Q: The target is RelE, the toxin of a bacterial toxin–antitoxin pair, and the binder is a minibinder of 92 residues. These are the sequences at the outset.
Target, RelE: MKYKIKFKKSVIRDLRKITKPEVEKLLKQITQNLPSETKRCPKLKDRFKGLRKYRIGNYRIIFVLLENTVLITRISHRKDIYKKL
Starting binder: QPNNLFIAVMMLFVSYQGGLSSVAEVIKDIEEVQKSDLGKIFVSELDQLKSAVKKGDKKAFKKTAKKMFKKVEKESPEVEFEEEDEDEEEEQ

Computed backbone of the complex, before any changes:
């Protein structure tokens, strides 16, 4: 079973804070690697039920697993992960 | 190759609609995609994006980008971008 990756529009605002080369690197790693990592990614704390994080360097990719879809909701610096959820 | 299509379209979208790049930088990026093998897939769409950027027409840019994302989705159903609200500019 292969996961489909879907990006929410909220990700666009998060990417504004990141340089273009890093954005390209993040998008490549998300689309190429995250589908195989999904359930191994740790869940966020209880109040963020359903959300998981995937680590890429200093960035955390916040996503929800829905049936066969990885829904990317945020891309955040590790310091900011709980500030903008 | 299919993920390269999505990434190319997403980078253009983020650059202009996300405010990541200046008009001049976005036009340069569109022209770079036009020179690539990926540009063969989006011949008219890339011209439309460039025209929209030159005019400052964000609605036209978004409309063309939406067509491009749908084309990518046909070629690579593994990836998709959620941007479907017709009127989301102001109040919800």
């Amino acid at each position: 079973m292969k996961y489909k990756i879907k990006f929410k529009k909220s990700v666009i605002r998060d990417l504004r804070k990141i340089t273009k080369p890093e954005v390209e690197k993040l998008l490549k790693q998300i689309t190429q690697n995250l589908p195989s990592e999904t359930k191994r990614c740790p869940k966020l704390k209880d109040r963020f039920k359903g959300l998981r994080k995937y680590r890429i360097g200093n960035y955390r990719i916040i996503f929800v697993l829905l049936e066969n879809t990885v829904l990317i909701t945020r891309i955040s610096h590790r310091k900011d992960i709980y500030k903008k959820l | 190759q299919p993920n390269n299509l999505f990434i190319a379209v997403m980078m253009l979208f983020v650059s202009y609609q996300g405010g990541l790049s200046s008009v001049a930088e976005v036009i340069k990026d569109i022209e770079e995609v036009q020179k690539s093998d990926l540009g063969k897939i989006f011949v008219s769409e890339l011209d439309q994006l460039k025209s929209a950027v030159k005019k400052g027409d964000k609605k036209a840019f978004k409309k063309t980008a939406k067509k491009m994302f749908k084309k990518v989705e046909k070629e690579s159903p593994e990836v998709e971008f959620e941007e479907e609200d017709e009127d989301e500019e102001e109040e919800q």
Where does the binder sit?

A: It covers a target helix and a neighbouring strand. The helix offers greasy residues (Ile12, Leu15, Val23, Leu27) among charged ones (Arg16, Lys20, Glu24, Lys28), and the strand runs through Lys4, Ile5, Lys6 and Phe7. Binder helix 1 lies on this surface with Phe6, Ile7, Met10, Met11, Phe13 and Val14, while binder residues 78 to 83 run beside the strand, rich in acids facing lysines. Every structure and every binding effect discussed here comes from computer models, not from laboratory measurement.

Q: Take p.Asn3His with p.Asp85Glu, both in binder loops. What happens?

A: Predicted affinity is essentially unchanged, so the starting design remains the running best. Asn3 only grazes the target's Thr31 and Gln32. His3 rests on Thr31 and its side chain hydrogen-bonds to that residue's backbone, but binder Val79 loses its own contact with Thr31. The gain and the loss may offset each other. Residue 85 has no lasting target contact in either form.

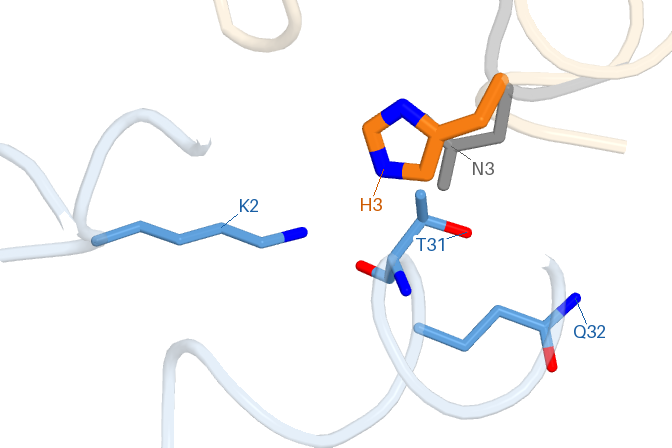
Binder p.Asn3His near target residues Lys2, Thr31 and Gln32, with the old side chain gray, the new one orange and the target blue. These views use one predicted model apiece and draw its polar contacts as dashes; some don't hold up in repeat predictions, and the text doesn't count them.

Q: Next, p.Phe6Tyr in helix 1 and p.Glu88Asp in the C-terminal loop?

A: This variant is expected to be a weaker binder, and it is not kept. Phe6 lies against the target's Phe7 and Thr31, whereas Tyr6 holds no steady contact. The added hydroxyl probably suits this greasy spot poorly. Binder Glu73 also loses its salt bridge with Lys4, and Phe81 its contact with Lys9. Residue 88 touches nothing on the target before or after.

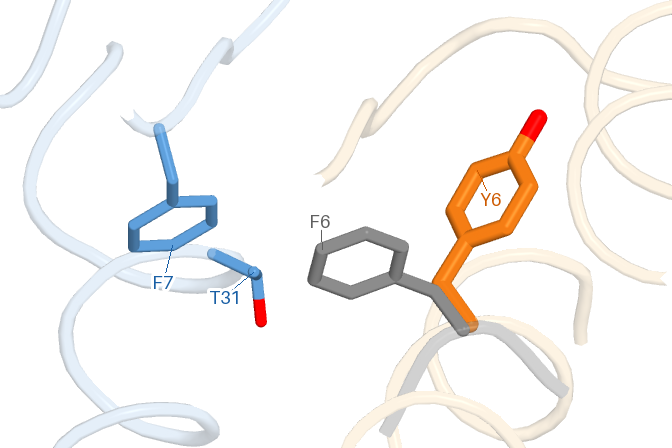
Binder p.Phe6Tyr near target residues Phe7 and Thr31.

Q: And p.Met11Arg in helix 1 with p.Asp29Ser in helix 2?

A: The pair is predicted to destabilize the complex severely, so the starting design stands. Met11 lies on the target's Lys20, Val23 and Glu24, and Asp29 forms a salt bridge with Lys20. The model finds no dependable placement for the variant, so its new contacts can't be read. One likely problem is charge: the pair adds a positive side chain and removes a negative one, both next to Lys20. The two effects can't be separated.

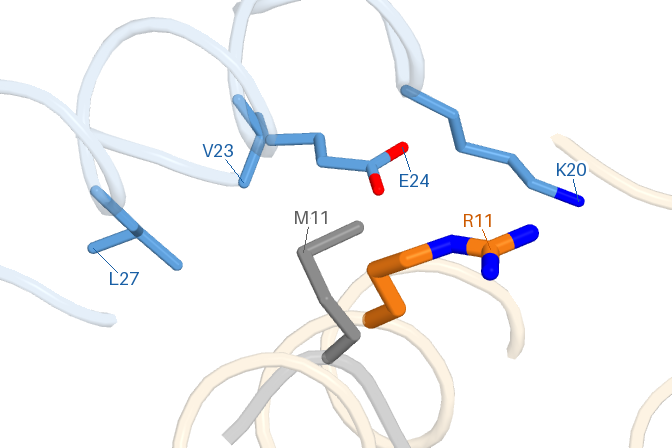
Binder p.Met11Arg near target residues Lys20, Val23, Glu24 and Leu27.

Q: What about p.Glu80Asn in the binder strand, with p.Glu88Asp again?

A: Predicted affinity holds level, and the running best does not change. Glu80 forms salt bridges with the target's Lys4 and Lys6 and pairs through its backbone with Ile5 and Phe7. Asn80 gives up the salt bridges but keeps the backbone pairing, which may be why the change is tolerated. Glu73 loses its salt bridge with Lys4 here too, and Val79 its contact with Thr31. Since p.Glu88Asp is present without a predicted penalty, it is an unlikely culprit in the Tyr6 variant.

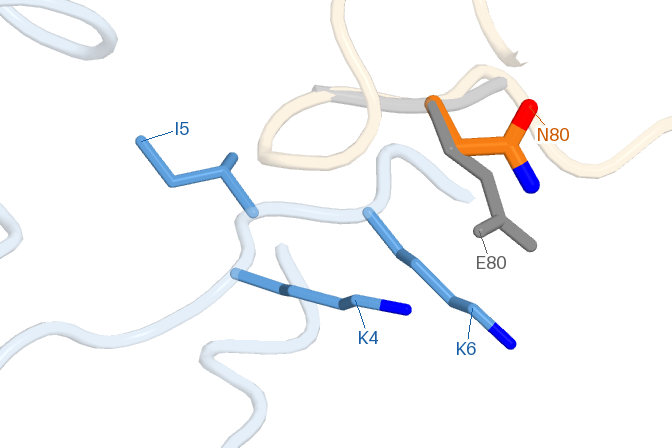
Binder p.Glu80Asn near target residues Lys4, Ile5 and Lys6.

Q: Consider two tryptophans in helix 1, p.Met10Trp and p.Gly18Trp.

A: The variant is expected to bind more weakly and is dropped. Met10 lies on the target's Phe7, Ile12 and Leu27; Trp10 keeps Phe7 and Leu27 but loses Ile12. Gly18, which merely brushes Ile12 and Arg16, becomes a Trp that covers Phe7, Ile12 and Leu15, with a backbone hydrogen bond to Arg16. The binder shifts on the target, and Phe6 and Phe13 lose their contacts with Phe7 and Ile12. Two such bulky side chains probably can't fit without that movement, though which one matters more is unknown.

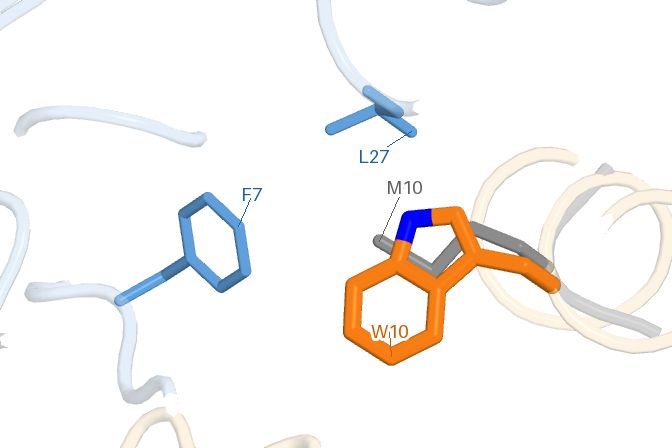
Binder p.Met10Trp near target residues Phe7 and Leu27, with the old binder laid onto the new pose.

Q: Now four loop substitutions around the strand: p.Pro77Lys, p.Glu78Leu, p.Glu82Ser and p.Glu83Lys?

A: Predicted affinity falls, and none of the four is carried forward. Leu78 keeps the backbone bond to the target's Ile5 and adds contact with Lys2. Ser82 loses the packing that Glu82 had on Lys6 and Lys8, along with its backbone bond to Lys9. Lys83 no longer rests on Lys9, and residue 77 only skims Lys4 in both forms. Together the changes remove three acids and add two lysines beside a lysine-rich strand, a plausible reason for the drop.

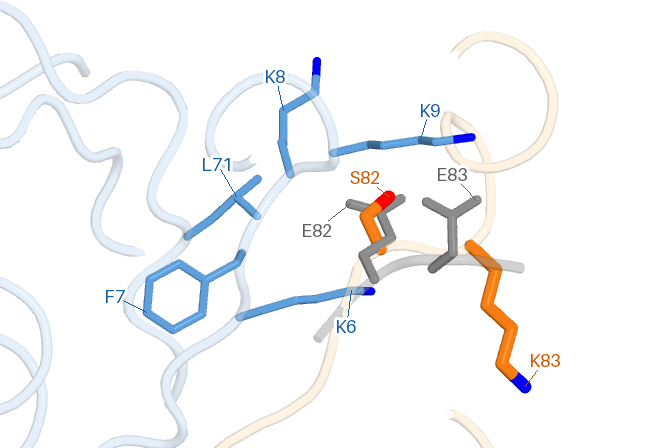
Binder p.Glu82Ser and p.Glu83Lys near target residues Lys6, Phe7, Lys8, Lys9 and Leu71.

Q: How does p.Val14Asn in helix 1 fare with p.Glu82Phe in the loop after the strand?

A: It is expected to be a far weaker binder, leaving the starting design in place. Val14 lies on the target's Leu15, and Glu82 sits between Lys6 and Lys8 while pairing through its backbone with Phe7 and Lys9. The variant yields no trustworthy docked structure. A polar Asn facing Leu15 and the loss of an acid near two lysines are both reasonable suspects, and neither is isolated.

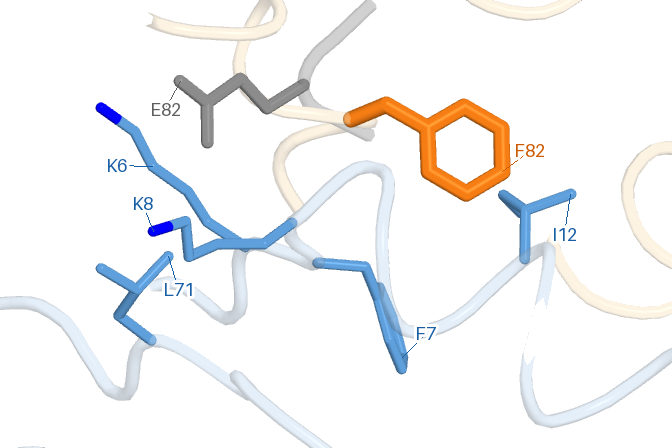
Binder p.Glu82Phe near target residues Lys6, Phe7, Lys8, Ile12 and Leu71.

Q: And p.Ile7Met, p.Ser21Lys, p.Glu78Pro and p.Asp85Phe together?

A: These are predicted to destabilize the complex strongly, and all four are set aside. At the outset Ile7 lies on the target's Lys28, Ser21 hydrogen-bonds to Lys20, and Glu78 pairs by backbone with Ile5. No reliable pose emerges for the variant. Pro78 has no backbone N–H to offer and Lys21 puts like charge near Lys20, so either could contribute, but the blame can't be assigned.

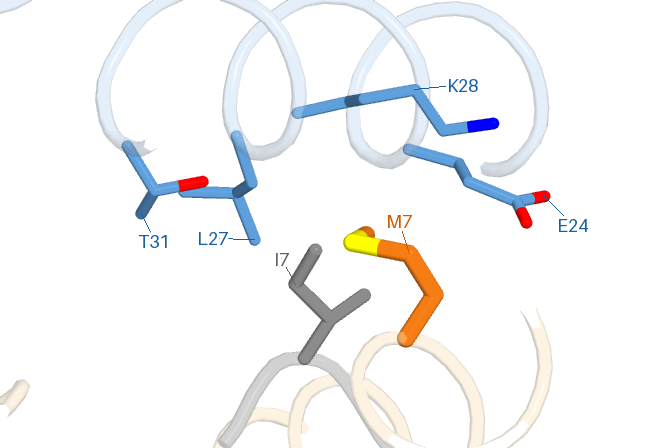
Binder p.Ile7Met near target residues Glu24, Leu27, Lys28 and Thr31.

Q: Then p.Val9Thr in helix 1 with p.Leu20Gln in the loop that follows it?

A: Predicted affinity rises, and this variant becomes the running best, carrying Thr9 and Gln20 forward. Leu20 lies only on the target's Arg16. Gln20 rests on Arg16 and Lys20, and its side chain hydrogen-bonds to the backbone of Ile18. A polar side chain plausibly suits this charged, exposed edge better than a greasy one. Val14 also gains contact with Arg16, though Met11 loses Val23 and Glu80 loses its salt bridge with Lys6. Residue 9 makes no steady target contact, so its share is unclear.

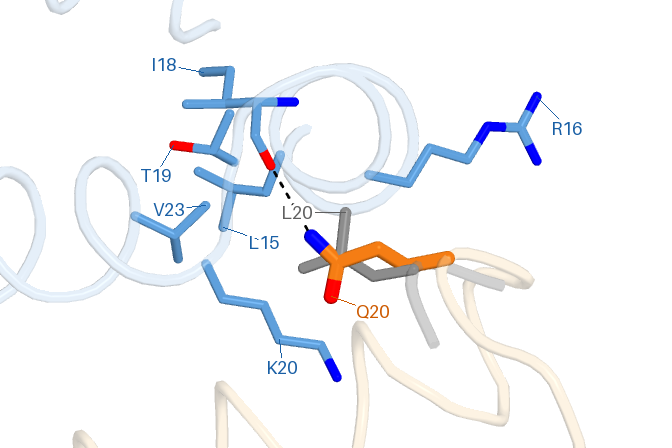
Binder p.Leu20Gln near target residues Leu15, Arg16, Ile18, Thr19, Lys20 and Val23.

Q: On that new background, p.Glu78Leu and p.Glu80Asp?

A: The pair is expected to bind far more weakly, so the design with Thr9 and Gln20 stays ahead. Leu78 keeps its backbone bond to the target's Ile5 and touches Lys2. Asp80 keeps the salt bridge with Lys4 and the backbone pairing but, being shorter, no longer rests on Lys6. Glu82 loses Lys6 as well, and Gln20 loses Lys20. Weaker contact with the lysines fits the direction, but these modest changes don't fully explain so large a drop.

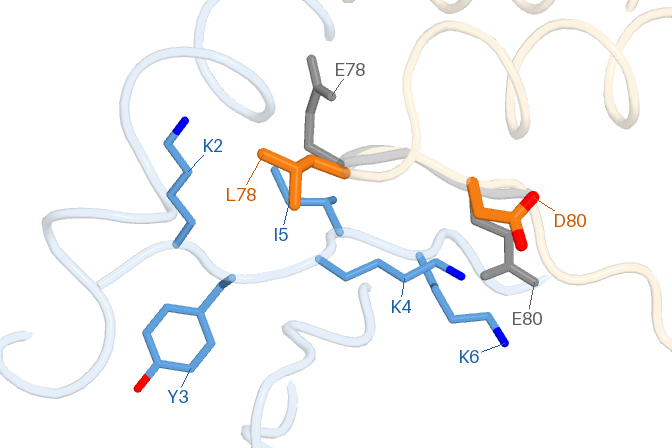
Binder p.Glu80Asp and p.Glu78Leu near target residues Lys2, Tyr3, Lys4, Ile5 and Lys6.

Q: Position 11 again: p.Met11Phe, with p.Glu90Met near the C-terminus?

A: Predicted affinity drops steeply, and the running best is unchanged. Met11 lies on the target's Lys20 and Glu24; Phe11 keeps only Lys20. A rigid ring may follow this surface less well than flexible Met. Gln20 no longer rests on Arg16 and Lys20, and the salt bridge between Glu73 and Lys4 is gone. Residue 90 has no steady target contact in either form.

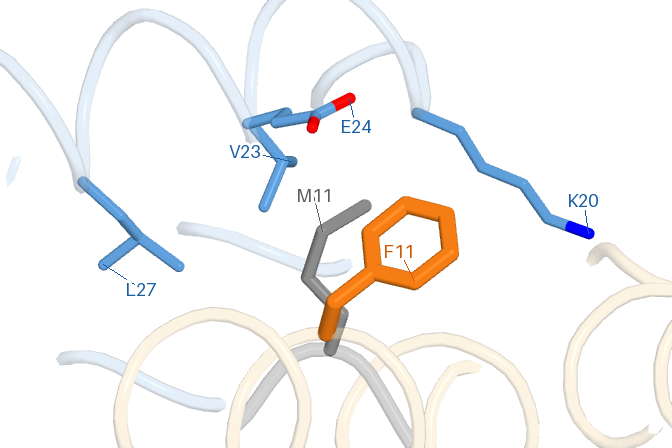
Binder p.Met11Phe near target residues Lys20, Val23, Glu24 and Leu27.

Q: What of p.Ile7Gln, p.Glu25Phe, p.Glu73Leu and p.Glu80Trp, spread over three helices and the strand?

A: The set is predicted to destabilize the complex badly and is not adopted. In the running best, Ile7 lies on the target's Leu27 and Lys28, Glu25 pairs with Lys20, Glu73 with Lys4, and Glu80 with Lys4 while resting on Lys6. The model gives no dependable arrangement for the variant. Losing three acids that face lysines is a likely handicap, though no single substitution can be held responsible.

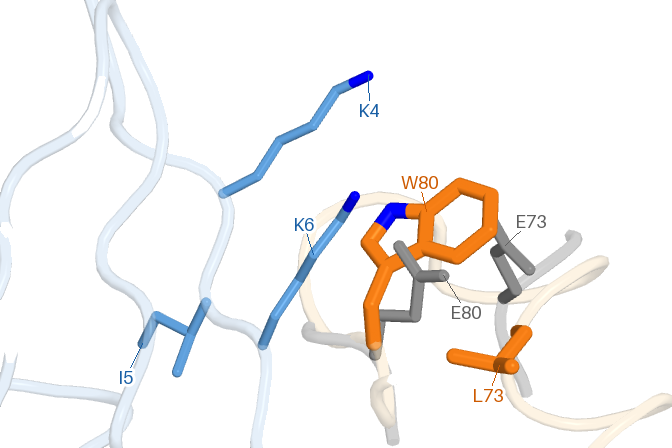
Binder p.Glu80Trp and p.Glu73Leu near target residues Lys4, Ile5 and Lys6.

Q: And p.Glu73Lys, p.Glu80His, p.Phe81Val and p.Glu82Leu?

A: This variant is expected to be a weaker binder, and the running best holds. Lys73 and His80 both lose salt bridges with the target's Lys4, although His80 keeps its backbone pairing and rests on Lys6. Val81 scarcely meets Phe7 and Lys9, where Phe81 covered both and Ile12 too. Leu82 keeps Lys6 and Lys8 and adds Leu71. Lost negative charge and a smaller side chain at 81 together offer a plausible reason.

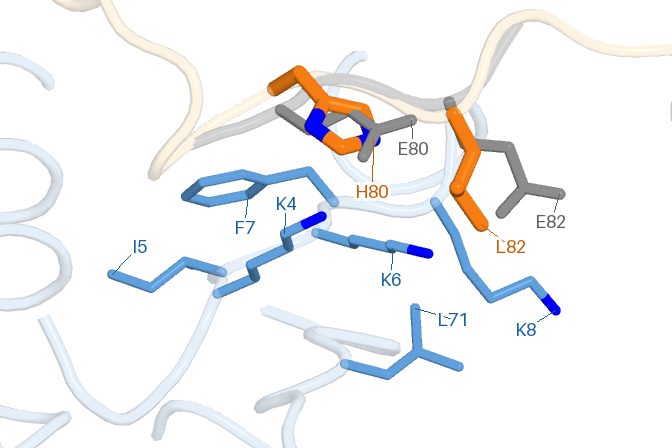
Binder p.Glu82Leu and p.Glu80His near target residues Lys4, Ile5, Lys6, Phe7, Lys8 and Leu71.

Q: Next, p.Asn3His, p.Glu32Lys, p.Val72Ala and p.Glu78Asp?

A: The four are predicted to stabilize the complex, and all are carried forward in a new running best beside Thr9 and Gln20. His3 rests on the target's Thr31, as Asn3 did. Asp78 keeps the negative charge and the backbone bond to Ile5. Residues 32 and 72, in helices 2 and 5, have no steady target contact. The one gain elsewhere is that Glu80 regains its salt bridge with Lys6, which may help. The contacts don't show which substitution matters.

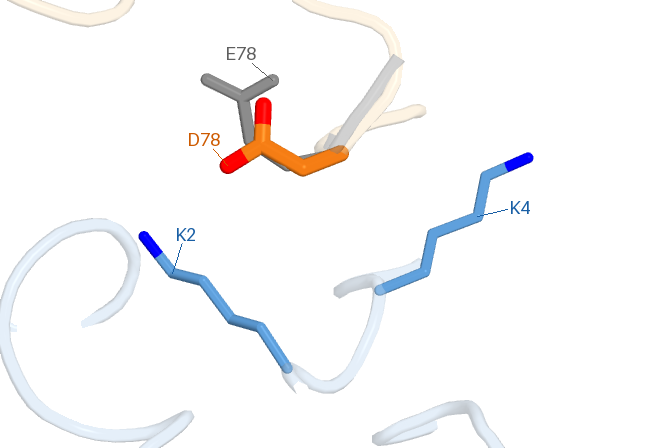
Binder p.Glu78Asp near target residues Lys2 and Lys4.

Q: On this background, p.Phe6Ile and p.Glu82Leu?

A: Predicted affinity falls sharply, so the running best stays. Phe6 lies on the target's Phe7, and Ile6 loses that contact. Glu82 rests on Lys6 and Lys8, while Leu82 only glances off the strand and gives up its backbone bond to Phe7. Glu80 also loses its backbone bond to Phe7, and Gly18 its backbone bond to Arg16. Loss of the aromatic ring at 6 and of the charge at 82 both fit the result.

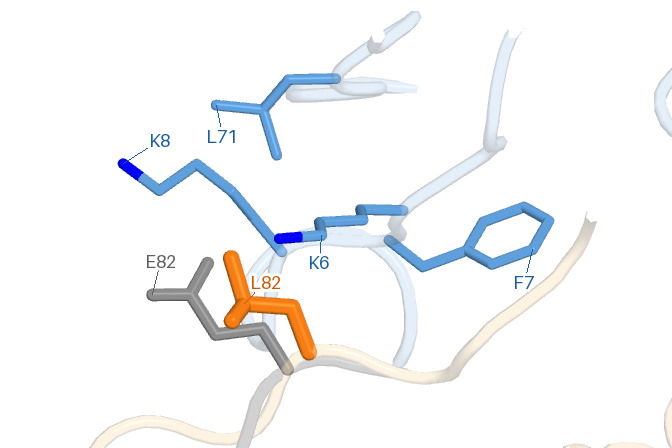
Binder p.Glu82Leu near target residues Lys6, Phe7, Lys8 and Leu71.

Q: Try p.Phe6Lys, p.Gln20Ser, p.Glu82Tyr and p.Glu86Gln.

A: The outcome is an expected binder far weaker than the running best, which is retained. Lys6 loses the target's Phe7. Ser20, a shorter side chain, only brushes Arg16 and lacks the hydrogen bond Gln20 makes to the backbone of Ile18. Tyr82 finds Lys4 and Lys6 and pairs by backbone with Ile5 and Phe7, but the whole binder shifts and Asp78 loses its bond to Ile5. Residue 86 has no steady contact in either form. A charged Lys in place of a greasy ring is one plausible cause among several.

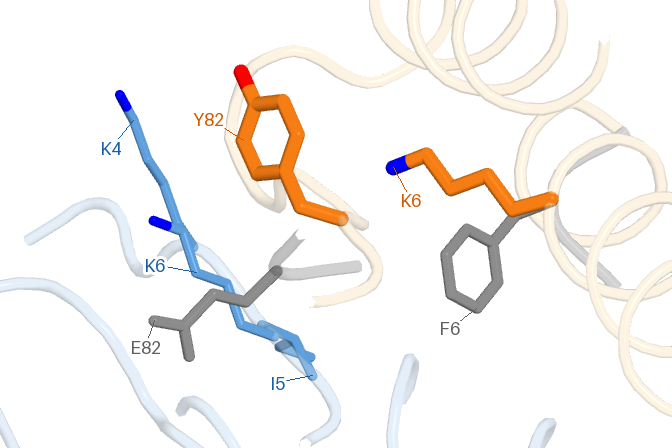
Binder p.Glu82Tyr and p.Phe6Lys near target residues Lys4, Ile5 and Lys6, with the old binder laid onto the new pose.

Q: And p.Phe81Glu at the strand with p.Glu82Tyr beside it?

A: The pair is predicted to destabilize the complex markedly, and neither is kept. Phe81 covers the target's Phe7, Lys9 and Ile12; Glu81 barely reaches Phe7. Tyr82 loses the packing on Lys6 and Lys8 and the backbone bond to Phe7. A charged side chain is probably a poor match for Phe7 and Ile12, even with Lys9 nearby.

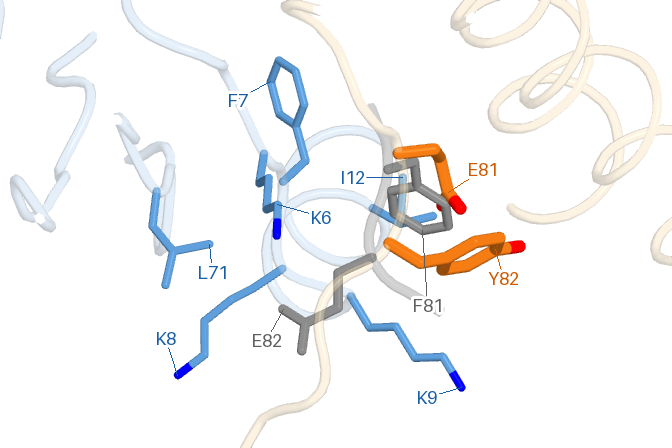
Binder p.Glu82Tyr and p.Phe81Glu near target residues Lys6, Phe7, Lys8, Lys9, Ile12 and Leu71.

Q: What about p.Ile7Met, p.Asp29Ala, p.Glu82Val and p.Glu84Pro?

A: Predicted affinity falls a long way, and the running best is untouched. Met7 keeps the target's Leu27 and Lys28. Ala29 loses the salt bridge with Lys20 and hardly meets it. Val82 keeps Lys6 but not Lys8, with backbone bonds to Phe7 and Lys9, and Pro84 gains contact with Lys9. The loss of two acids facing lysines is the likeliest handicap, though their shares can't be split.

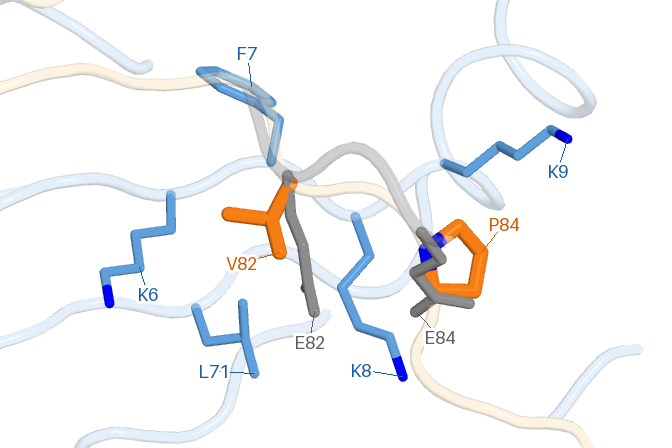
Binder p.Glu82Val and p.Glu84Pro near target residues Lys6, Phe7, Lys8, Lys9 and Leu71.

Q: And p.Met11His in helix 1 with p.Val79Ile in the strand?

A: This variant is expected to bind much more weakly, and the running best stands. His11 still lies on the target's Lys20 and Glu24, and its side chain adds a hydrogen bond to the backbone of Lys20. Ile79 keeps Thr31 and gains Ile5 and Phe7. Against that, Gln20 no longer rests on Arg16 and Lys20, and Gly18 loses its backbone bond to Arg16. The local contacts look no poorer, so they don't explain the size of the drop.

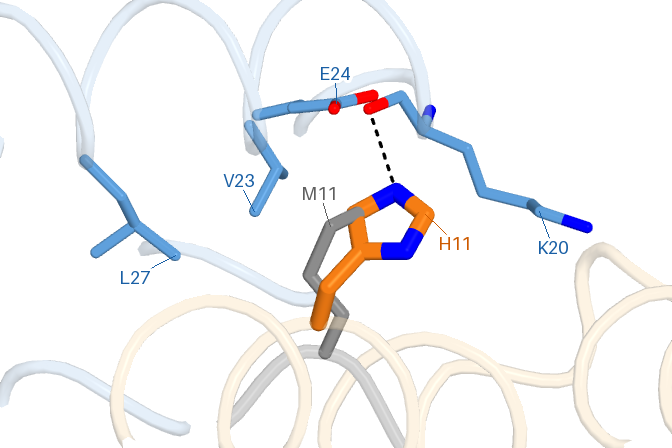
Binder p.Met11His near target residues Lys20, Val23, Glu24 and Leu27.

Q: Which design comes out best overall?

A: The one with p.Asn3His, p.Val9Thr, p.Leu20Gln, p.Glu32Lys, p.Val72Ala and p.Glu78Asp. It is expected to be a far stronger binder than the starting design, and its modelled interface is confident, though whether it binds in reality is unknown.
Final binder: QPHNLFIATMMLFVSYQGGQSSVAEVIKDIEKVQKSDLGKIFVSELDQLKSAVKKGDKKAFKKTAKKMFKKAEKESPDVEFEEEDEDEEEEQ

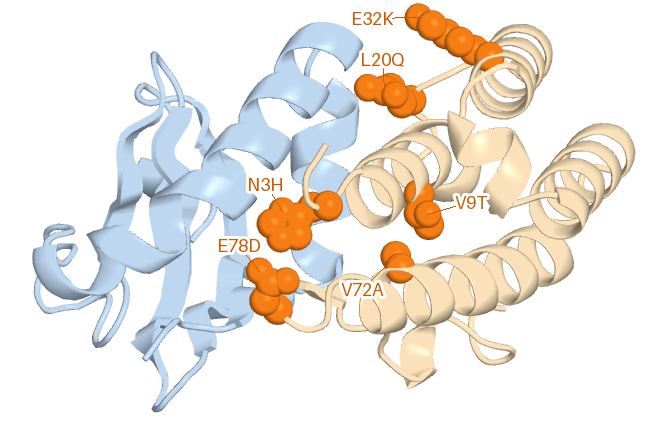
The whole final complex, with the target pale blue, the binder pale orange, and the side chains that differ from the start shown as orange spheres.

Q: What, then, does this target want from a binder?

A: The predictions favor a greasy helix 1 on the target's helix and an acidic edge along its lysine-rich strand. At position 6 they favor Phe against the target's Phe7: Tyr, Ile and Lys all lose that contact in weaker variants. Met11 looks hard to replace, since Arg, Phe and His all appear in much weaker ones, always with a partner substitution. Phe81 suits Phe7 and Ile12, and both Val and Glu there accompany losses.

Acids are favored where lysines face the binder. Asp29 pairs with Lys20, and Ser or Ala there comes with a steep predicted loss. Glu82 sits by Lys6 and Lys8, and no variant replacing it improves, though it never changes alone. Position 78 favors an acid: Asp belongs to an improved set, while Leu and Pro appear only in weaker ones. Glu80 is more nuanced, because Asn is tolerated when the backbone pairing survives, while Asp, His and Trp occur only in weaker combinations. The salt bridge from Glu73 to Lys4 may be expendable, as it is also missing from that tolerated Asn80 variant.

At position 20, near Arg16 and Lys20, a polar side chain long enough to reach both is favored; Gln arrives with a gain, and the shorter Ser with a loss. What to avoid, on these predictions, is added positive charge beside the lysines, polar or charged groups in place of the greasy residues of helix 1, and bulky Trp at positions 10 and 18 together. Most of these substitutions were modelled in company, so each lesson about a single position remains an inference.